Variants of a minibinder against SinR

The target was the HTH-type transcriptional regulator SinR from Bacteroidota.

Target sequence: MKDNTIFKISSRIKEIRKGKGITIQDLADRAGVSKGLISQVENNRTVPSLLVLINIIGALEIDLTEFFKGFTSDGDLGPVIVRRKEQYEPFEKEHALGFMYRRIFTTSIVNSTMDIVLLELEPDANRPMVTTEAFEYKYILAGEVEYIFENEIIHLKEGDSILFDGRLSHSPRNSGAHKASMLIVYFFEQDKA

Starting binder sequence: MSALEQLLEYARRGRYKEAVRKSEEAIMEDPEEALRILEEAMRALIREARRNPALREYVALVMYQIIYAKYVREALRRAQ

Modelled complex:
């Protein structure tokens, strides 16, 4: 397990404690441990046993399952990640009729959150201009797509790709007679430390 | 029954703390052997968690036990 997982645990304990207005002394009393141990755990100075950690989480009045929810991203499952198409998760975006999105996976890489999406566009699919707080890479897997920007329209065919700053106003459309599909990689900048 | 199957059975019955206690006893007794068993269980769990998202929280728990076992092993090696 990477060191960032231990930092996440320590940070989440501290965040929940402060968010509930629980002092270090009060948490220690509830968990049956010393105040020094709580301080050391929150500052990554010691690695408690899992039983001790479970007692601390219980003293924070949060379910163990909820505490660990989201701790394992696909990157935490090992160096190789496989997604089968049956595991893709559909989702919707407002005002995107004819846009069928399927999320492949989302993970954190160093200074960025990476989100990988498969997008299929029905014939004549289009949407209003949007902005996204991310850099976007798109690869056309099938069909053709037009990318509309404020001052230009870029036509992309099967095998073409585009990388752009999503803060630029943009919109894809499928003006063709056939369904189009593209692989999308979003790169979100990590905002808060 | 494999370590993974035992963990999941205890979790279904709400008794995963007993499984954790036993694993901690095993870690304190022989951290090298415990690491070998935990790492094997982890490989099996990762394969299952790729197909079943509900298992991903258990991956975090087993990962934590591996980190703890390595911590105990290092502490015992430095015995001062």

Every structure and effect described here was computed, not measured, and rests on a structure prediction model's assessment of the interface.

1. The starting binder served as the parent sequence for E24L+Q65E. Its E24, on helix 2, hydrogen-bonded to the backbone of target L50 and L51, while its Q65, on helix 4, lay against L50. Introducing the pair decreased the binder's predicted affinity. The model could not place the mutant reliably. Losing a polar partner for the backbone or putting a charge beside a leucine could each have been responsible.

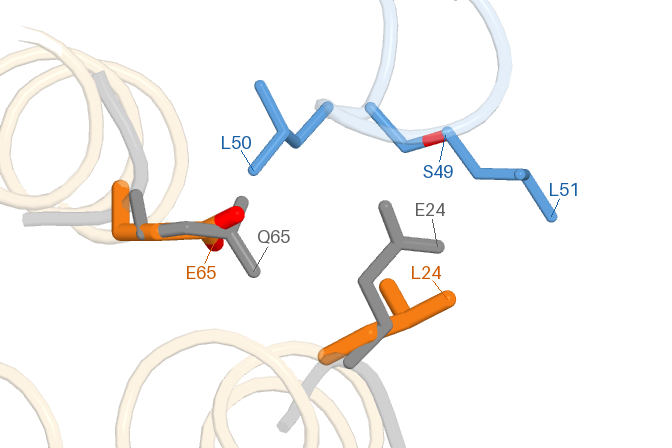
E24L+Q65E near target S49, L50 and L51, with old side chains in gray, new ones in orange and target residues in blue. Each close-up shows one of several predicted models, with close polar atoms joined by dashes; the discussion ignores those that don't recur across predictions.

2. Y64I replaced a helix 4 tyrosine that sat among target I6, I9, P48, L50 and L53 and hydrogen-bonded to the P48 backbone. With this mutation, contact with the target was expected to weaken. No dependable pose emerged, but a short, branched isoleucine probably could not span the hydrophobic pocket as the ring had.

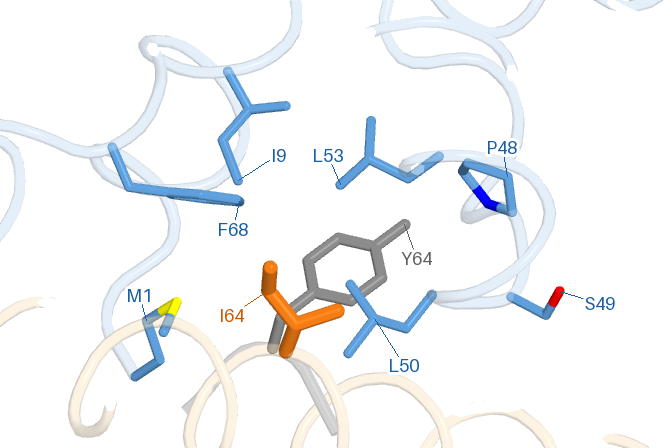
Y64I, overlaid on the parent's pose, with target I9, P48, L50 and L53.

3. V20I+A60V enlarged two small binder residues: V20 on helix 2, which touched target L50 and L51, and A60 on helix 4, which touched target F68. Per the model, binding moved neither up nor down to any real extent, and the parent sequence was kept. Both positions held their partners, V60 also reached target T72, and binder K17 lost touch with target I54. The extra bulk seemed to be accommodated without net benefit.

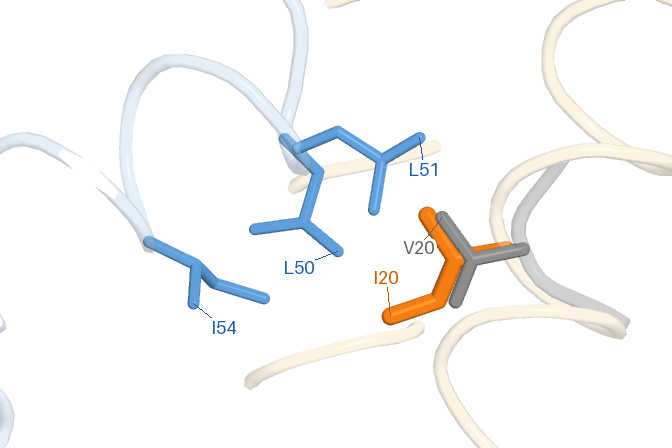
V20I beside target L50, L51 and I54, with the parent overlaid on the mutant's pose.

4. Y64M put a flexible side chain in place of the binder's ring between target I6, I9, L50 and L53. In terms of predicted binding, the mutant was impaired. Its contacts could not be assigned with confidence, though the result suggested that hydrophobicity alone was insufficient here and that the breadth and rigidity of a ring mattered.

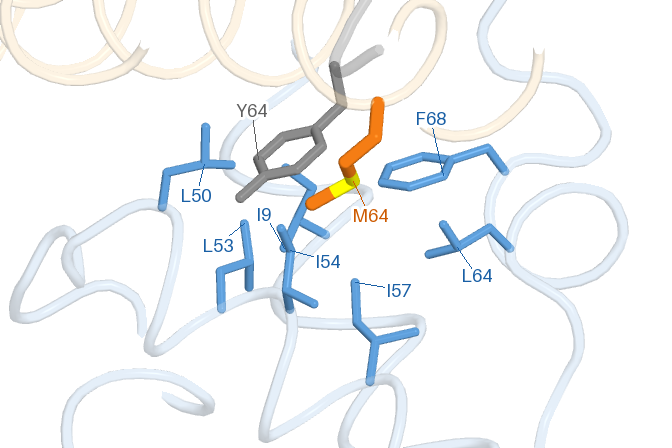
Y64M among target I9, L50, L53 and F68.

5. E57H+Y64F changed binder E57, which rested on target T65 and F68 from helix 4, and removed the hydroxyl from binder Y64, the hydrogen-bond partner of target P48. Adding these mutations was predicted to make binding weaker. The model settled on no clear arrangement, and this mutant alone could not show which change was responsible.

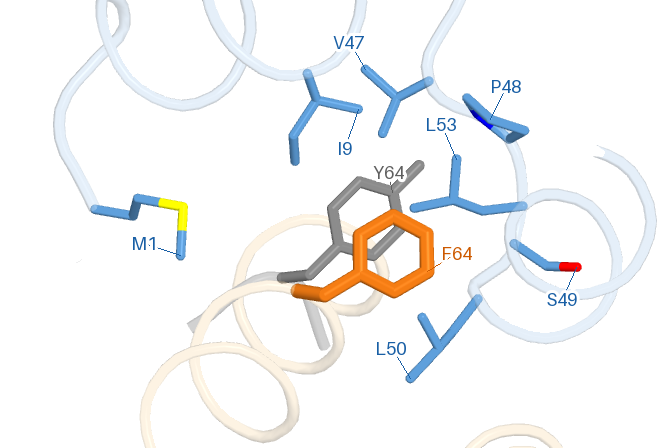
Y64F, overlaid on the parent's pose, with target I9, P48, L50 and L53.

6. R56G+Y64E also altered two helix 4 positions. Binder R56 had formed a salt bridge with target D74 and a backbone hydrogen bond to target T72, while binder Y64 occupied the hydrophobic pocket. If both were replaced, the model indicated, binding would go down. The complex was too uncertain to interpret. Burying a carboxylate among leucines and isoleucines is generally costly, although losing the salt bridge may also have contributed.

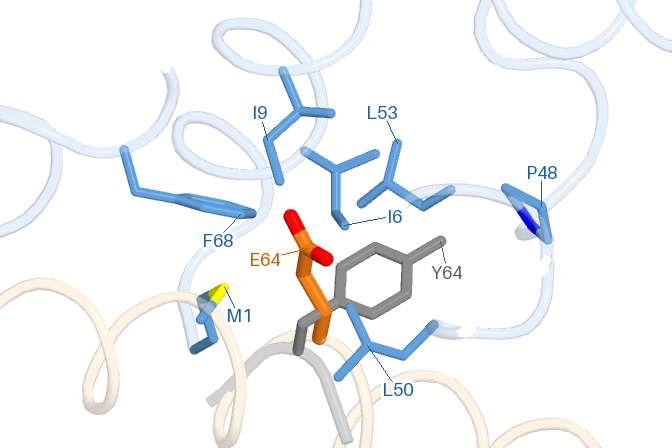
Y64E, superimposed on the parent's pose, with target I6, I9, L50 and L53.

7. Y16V+V20Y exchanged a large and a small residue on binder helix 2, where Y16 had covered target I54 and L64 and V20 had met target L50 and L51. Introducing the swap left computed affinity essentially unchanged, and it was not carried forward. V16 made no consistent contact, but Y20 reached I54 as well as both of V20's partners. Binder K17 left I54, and binder E24 touched target S49 while giving up its backbone hydrogen bonds. The relocated ring may have offset those losses.

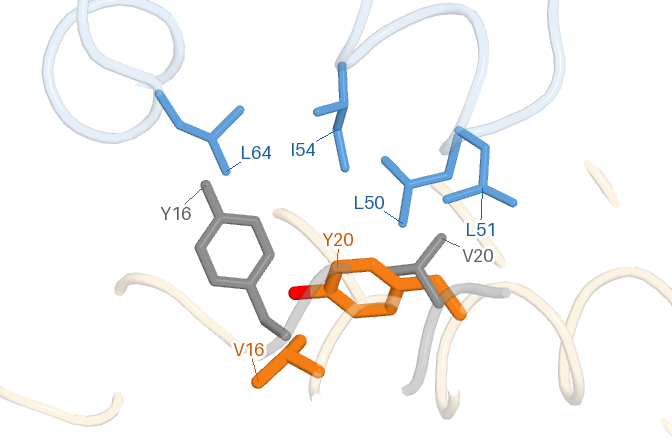
Y16V+V20Y with target L50, L51, I54 and L64.

8. E24S+Y68F shortened the binder glutamate at the backbone of target L50 and L51, and took the hydroxyl off binder Y68, which lay on the target loop at P48 and S49. When both were applied, the modelled interaction weakened. No trustworthy pose was available. Serine may have lacked the reach or charge that suited this site, but its effect could not be separated from that of Y68F.

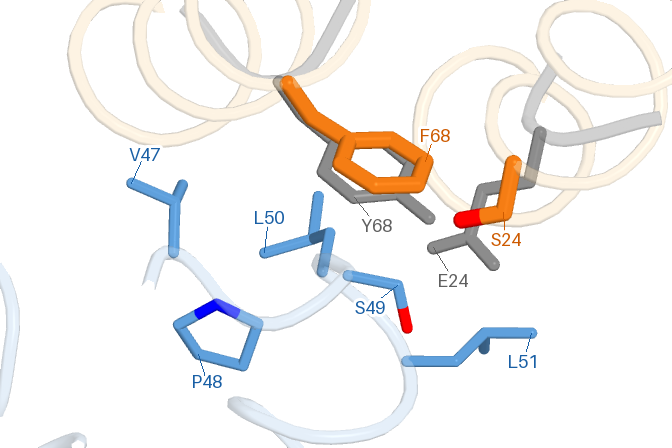
E24S+Y68F, overlaid on the parent's pose, along target V47 to L51.

9. R56G+L61G stripped binder helix 4 of the arginine paired with target D74 and the leucine lying against target L50 and F68. Relative to the parent sequence, computed binding moved downward. The mutant's position on the target was unresolved. Two glycines could plausibly have loosened the helix, besides removing a salt bridge and a piece of hydrophobic surface.

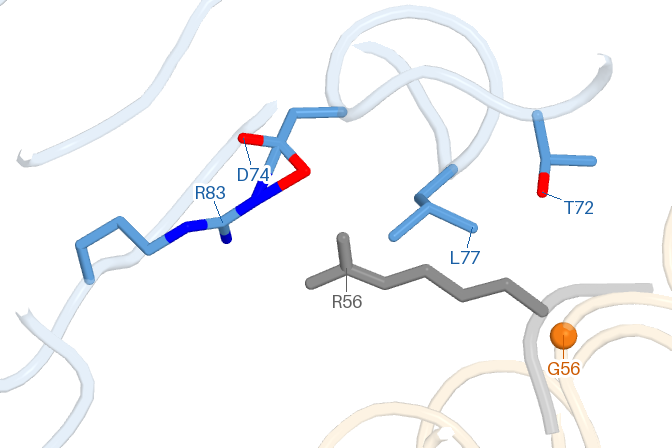
R56G, superimposed on the parent's pose, near target T72, D74 and L77.

10. E57L substituted leucine for the helix 4 glutamate that rested on target T65 and F68. Binding-wise, the mutant was predicted to be greatly improved, and it became the parent sequence. L57 kept F68 and met target L64 instead of T65. Elsewhere, binder E24 picked up target S49 and binder K17 lost target I54. The likely explanation was that a nonpolar side chain matched the L64 and F68 surface, where a carboxylate would have had to shed water for little return.

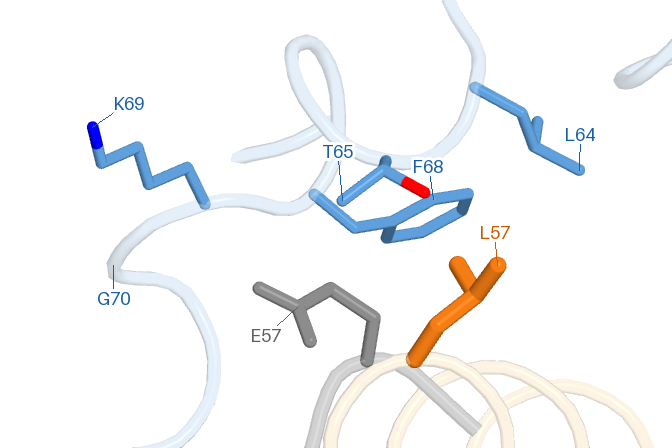
E57L beside target L64, T65 and F68.

11. E24R reversed the charge of binder E24, which in the new parent sequence touched target S49 and L51. Adding it was expected to make binding far weaker. The model gave no reliable contacts. Target L50 and L51 begin a helix, however, and the exposed amides at such a helix end generally favor a carboxylate over a long, positive side chain, which may explain the loss.

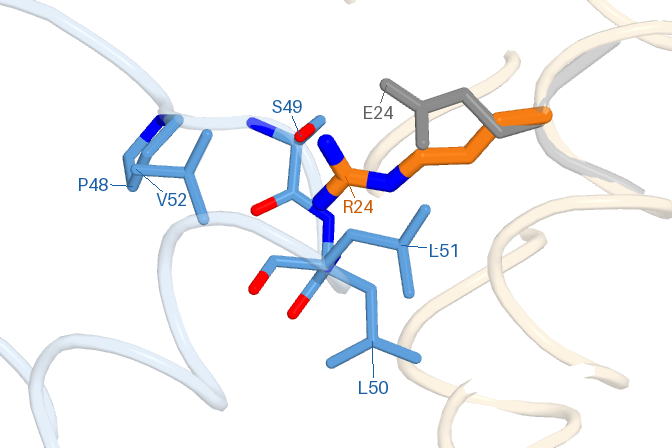
E24R, overlaid on the parent's pose, near target S49, L50 and L51.

12. Y64F was made alone on the parent sequence carrying L57, where binder Y64 contacted target I6, I9, L50 and L53 and hydrogen-bonded to the P48 backbone. If the hydroxyl was removed, the prediction ran, binding would go down sharply. The mutant could not be positioned with any certainty. This particular parent may have depended on the hydrogen bond to hold the ring in register.

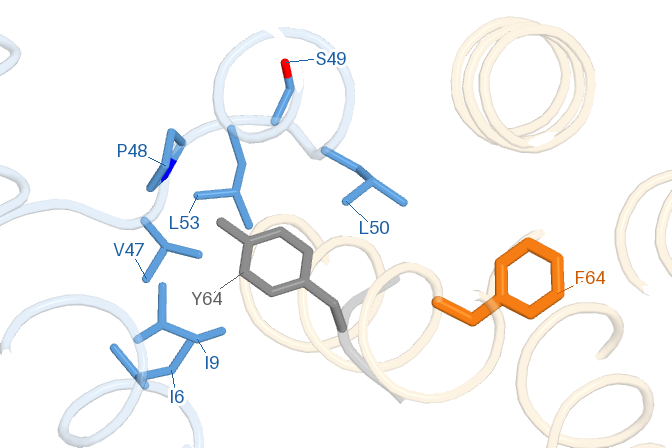
Y64F, superimposed on the parent's pose, among target I6, I9, P48, L50 and L53.

13. L61P placed a proline within binder helix 4, at the leucine that bridged target L50 and F68. Introducing it decreased predicted affinity by a large margin. No well-defined complex resulted. Proline lacks the amide hydrogen a helix needs, so it probably distorted the main binding helix as well as removing the leucine's packing.

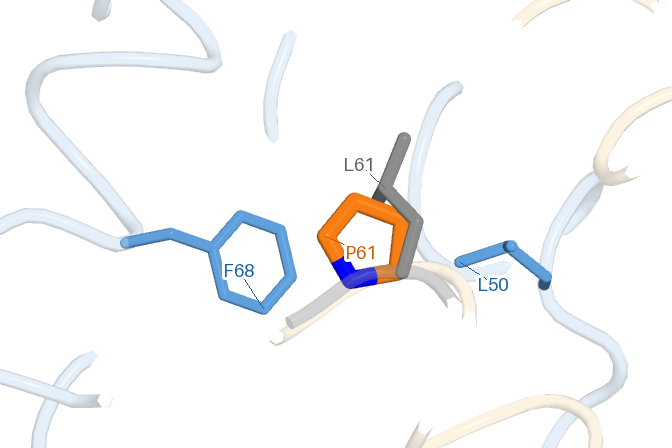
L61P, overlaid on the parent's pose, with target L50 and F68.

14. E24D+I67E shortened the binder acid next to target S49 and L51 and put a charge at binder I67, which had touched target T5 and I6 from helix 4. With both applied, contact with the target was expected to strengthen, and this mutant became the parent sequence. D24 hydrogen-bonded to S49 and to the backbone of target L50 and L51, while E67 lay against target K2 and I6. Binder K17 gained target L51, and binder V20 gained target I54. Aspartate may have capped the target helix more neatly, and E67 may have benefited from the nearby lysine, but neither mutation was tested alone.

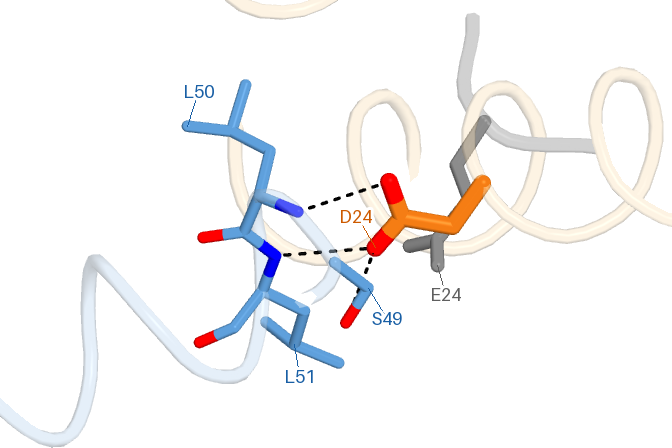
E24D with target S49, L50 and L51.

15. A19F+V20A changed neighbors on binder helix 2. A19 had made no lasting contact with the target, whereas V20 touched target L50, L51 and I54. Per the model, binding moved upward, and both mutations were carried into the parent sequence. F19 reached L50, A20 retained L50 and L51, and binder Y64 gained target V47. Binder K17 and R21 came away from L51, and binder R50 lost a hydrogen bond to the backbone of target L77. A new ring beside a smaller neighbor perhaps fitted better around L50, though the gain could be assigned only to the pair.

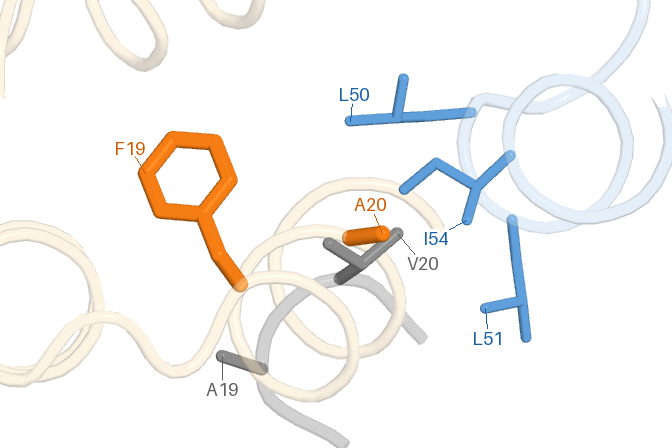
A19F+V20A near target L50, L51 and I54, with the parent overlaid on the mutant's pose.

16. Y64F was applied to this parent sequence, in which binder Y64 touched target I6, I9, V47, L50 and L53 and still hydrogen-bonded to the P48 backbone. As to predicted binding, the mutant was about unchanged, so the tyrosine stayed. F64 lost the hydrogen bond but kept those hydrophobic partners and also lay against target P48 and S49. Since the same mutation had been very costly in mutant 12, the intervening changes had probably secured the pose enough to make the hydroxyl dispensable.

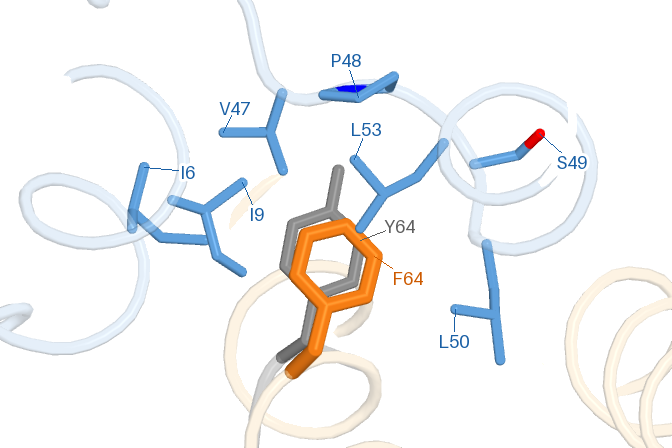
Y64F among target I6, I9, V47, P48, S49, L50 and L53.

The best design overall was mutant 15, which carried A19F+V20A+E24D+E57L+I67E. It ranked far above the starting binder in predicted binding, and its interface was modelled with confidence.

Final binder sequence: MSALEQLLEYARRGRYKEFARKSDEAIMEDPEEALRILEEAMRALIREARRNPALRLYVALVMYQIEYAKYVREALRRAQ

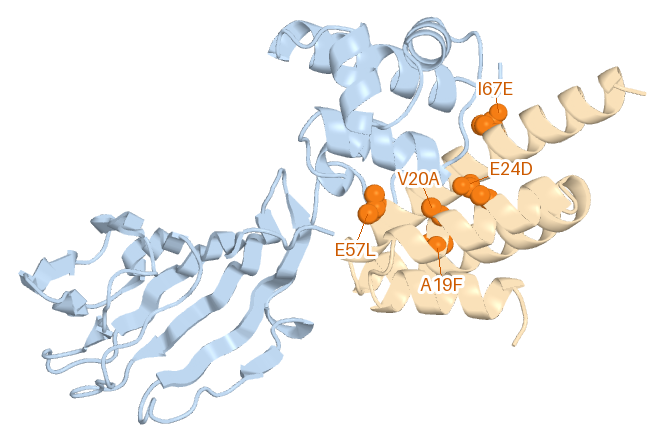
The whole final complex, with the target in pale blue, the binder in pale orange and the side chains that differ from the start as orange spheres.

The predictions favored a binder that covered the target's hydrophobic face and offered polar groups to its exposed backbone. At binder position 64 they favored an aromatic ring in the pocket formed by target I6, I9, L50 and L53. Tyrosine was the safer choice, since phenylalanine matched it only in the best design. Leucine at binder 57, facing target L64 and F68, gave the clearest gain from a single mutation, and binder A60 and L61 continued that nonpolar surface. Binder Y68 and Y71 lay along the target loop around V47, and binder Y16 covered target I54 and L64.

At binder 24 the model preferred an acid facing target S49 to L51, and did best with aspartate accompanied by glutamate at binder 67. Around target L50 it favored binder F19 together with A20, although position 20 accepted several sizes in combination with other mutations. The predictions argued against arginine at binder 24, nonaromatic residues at 64, and proline or a pair of glycines in helix 4.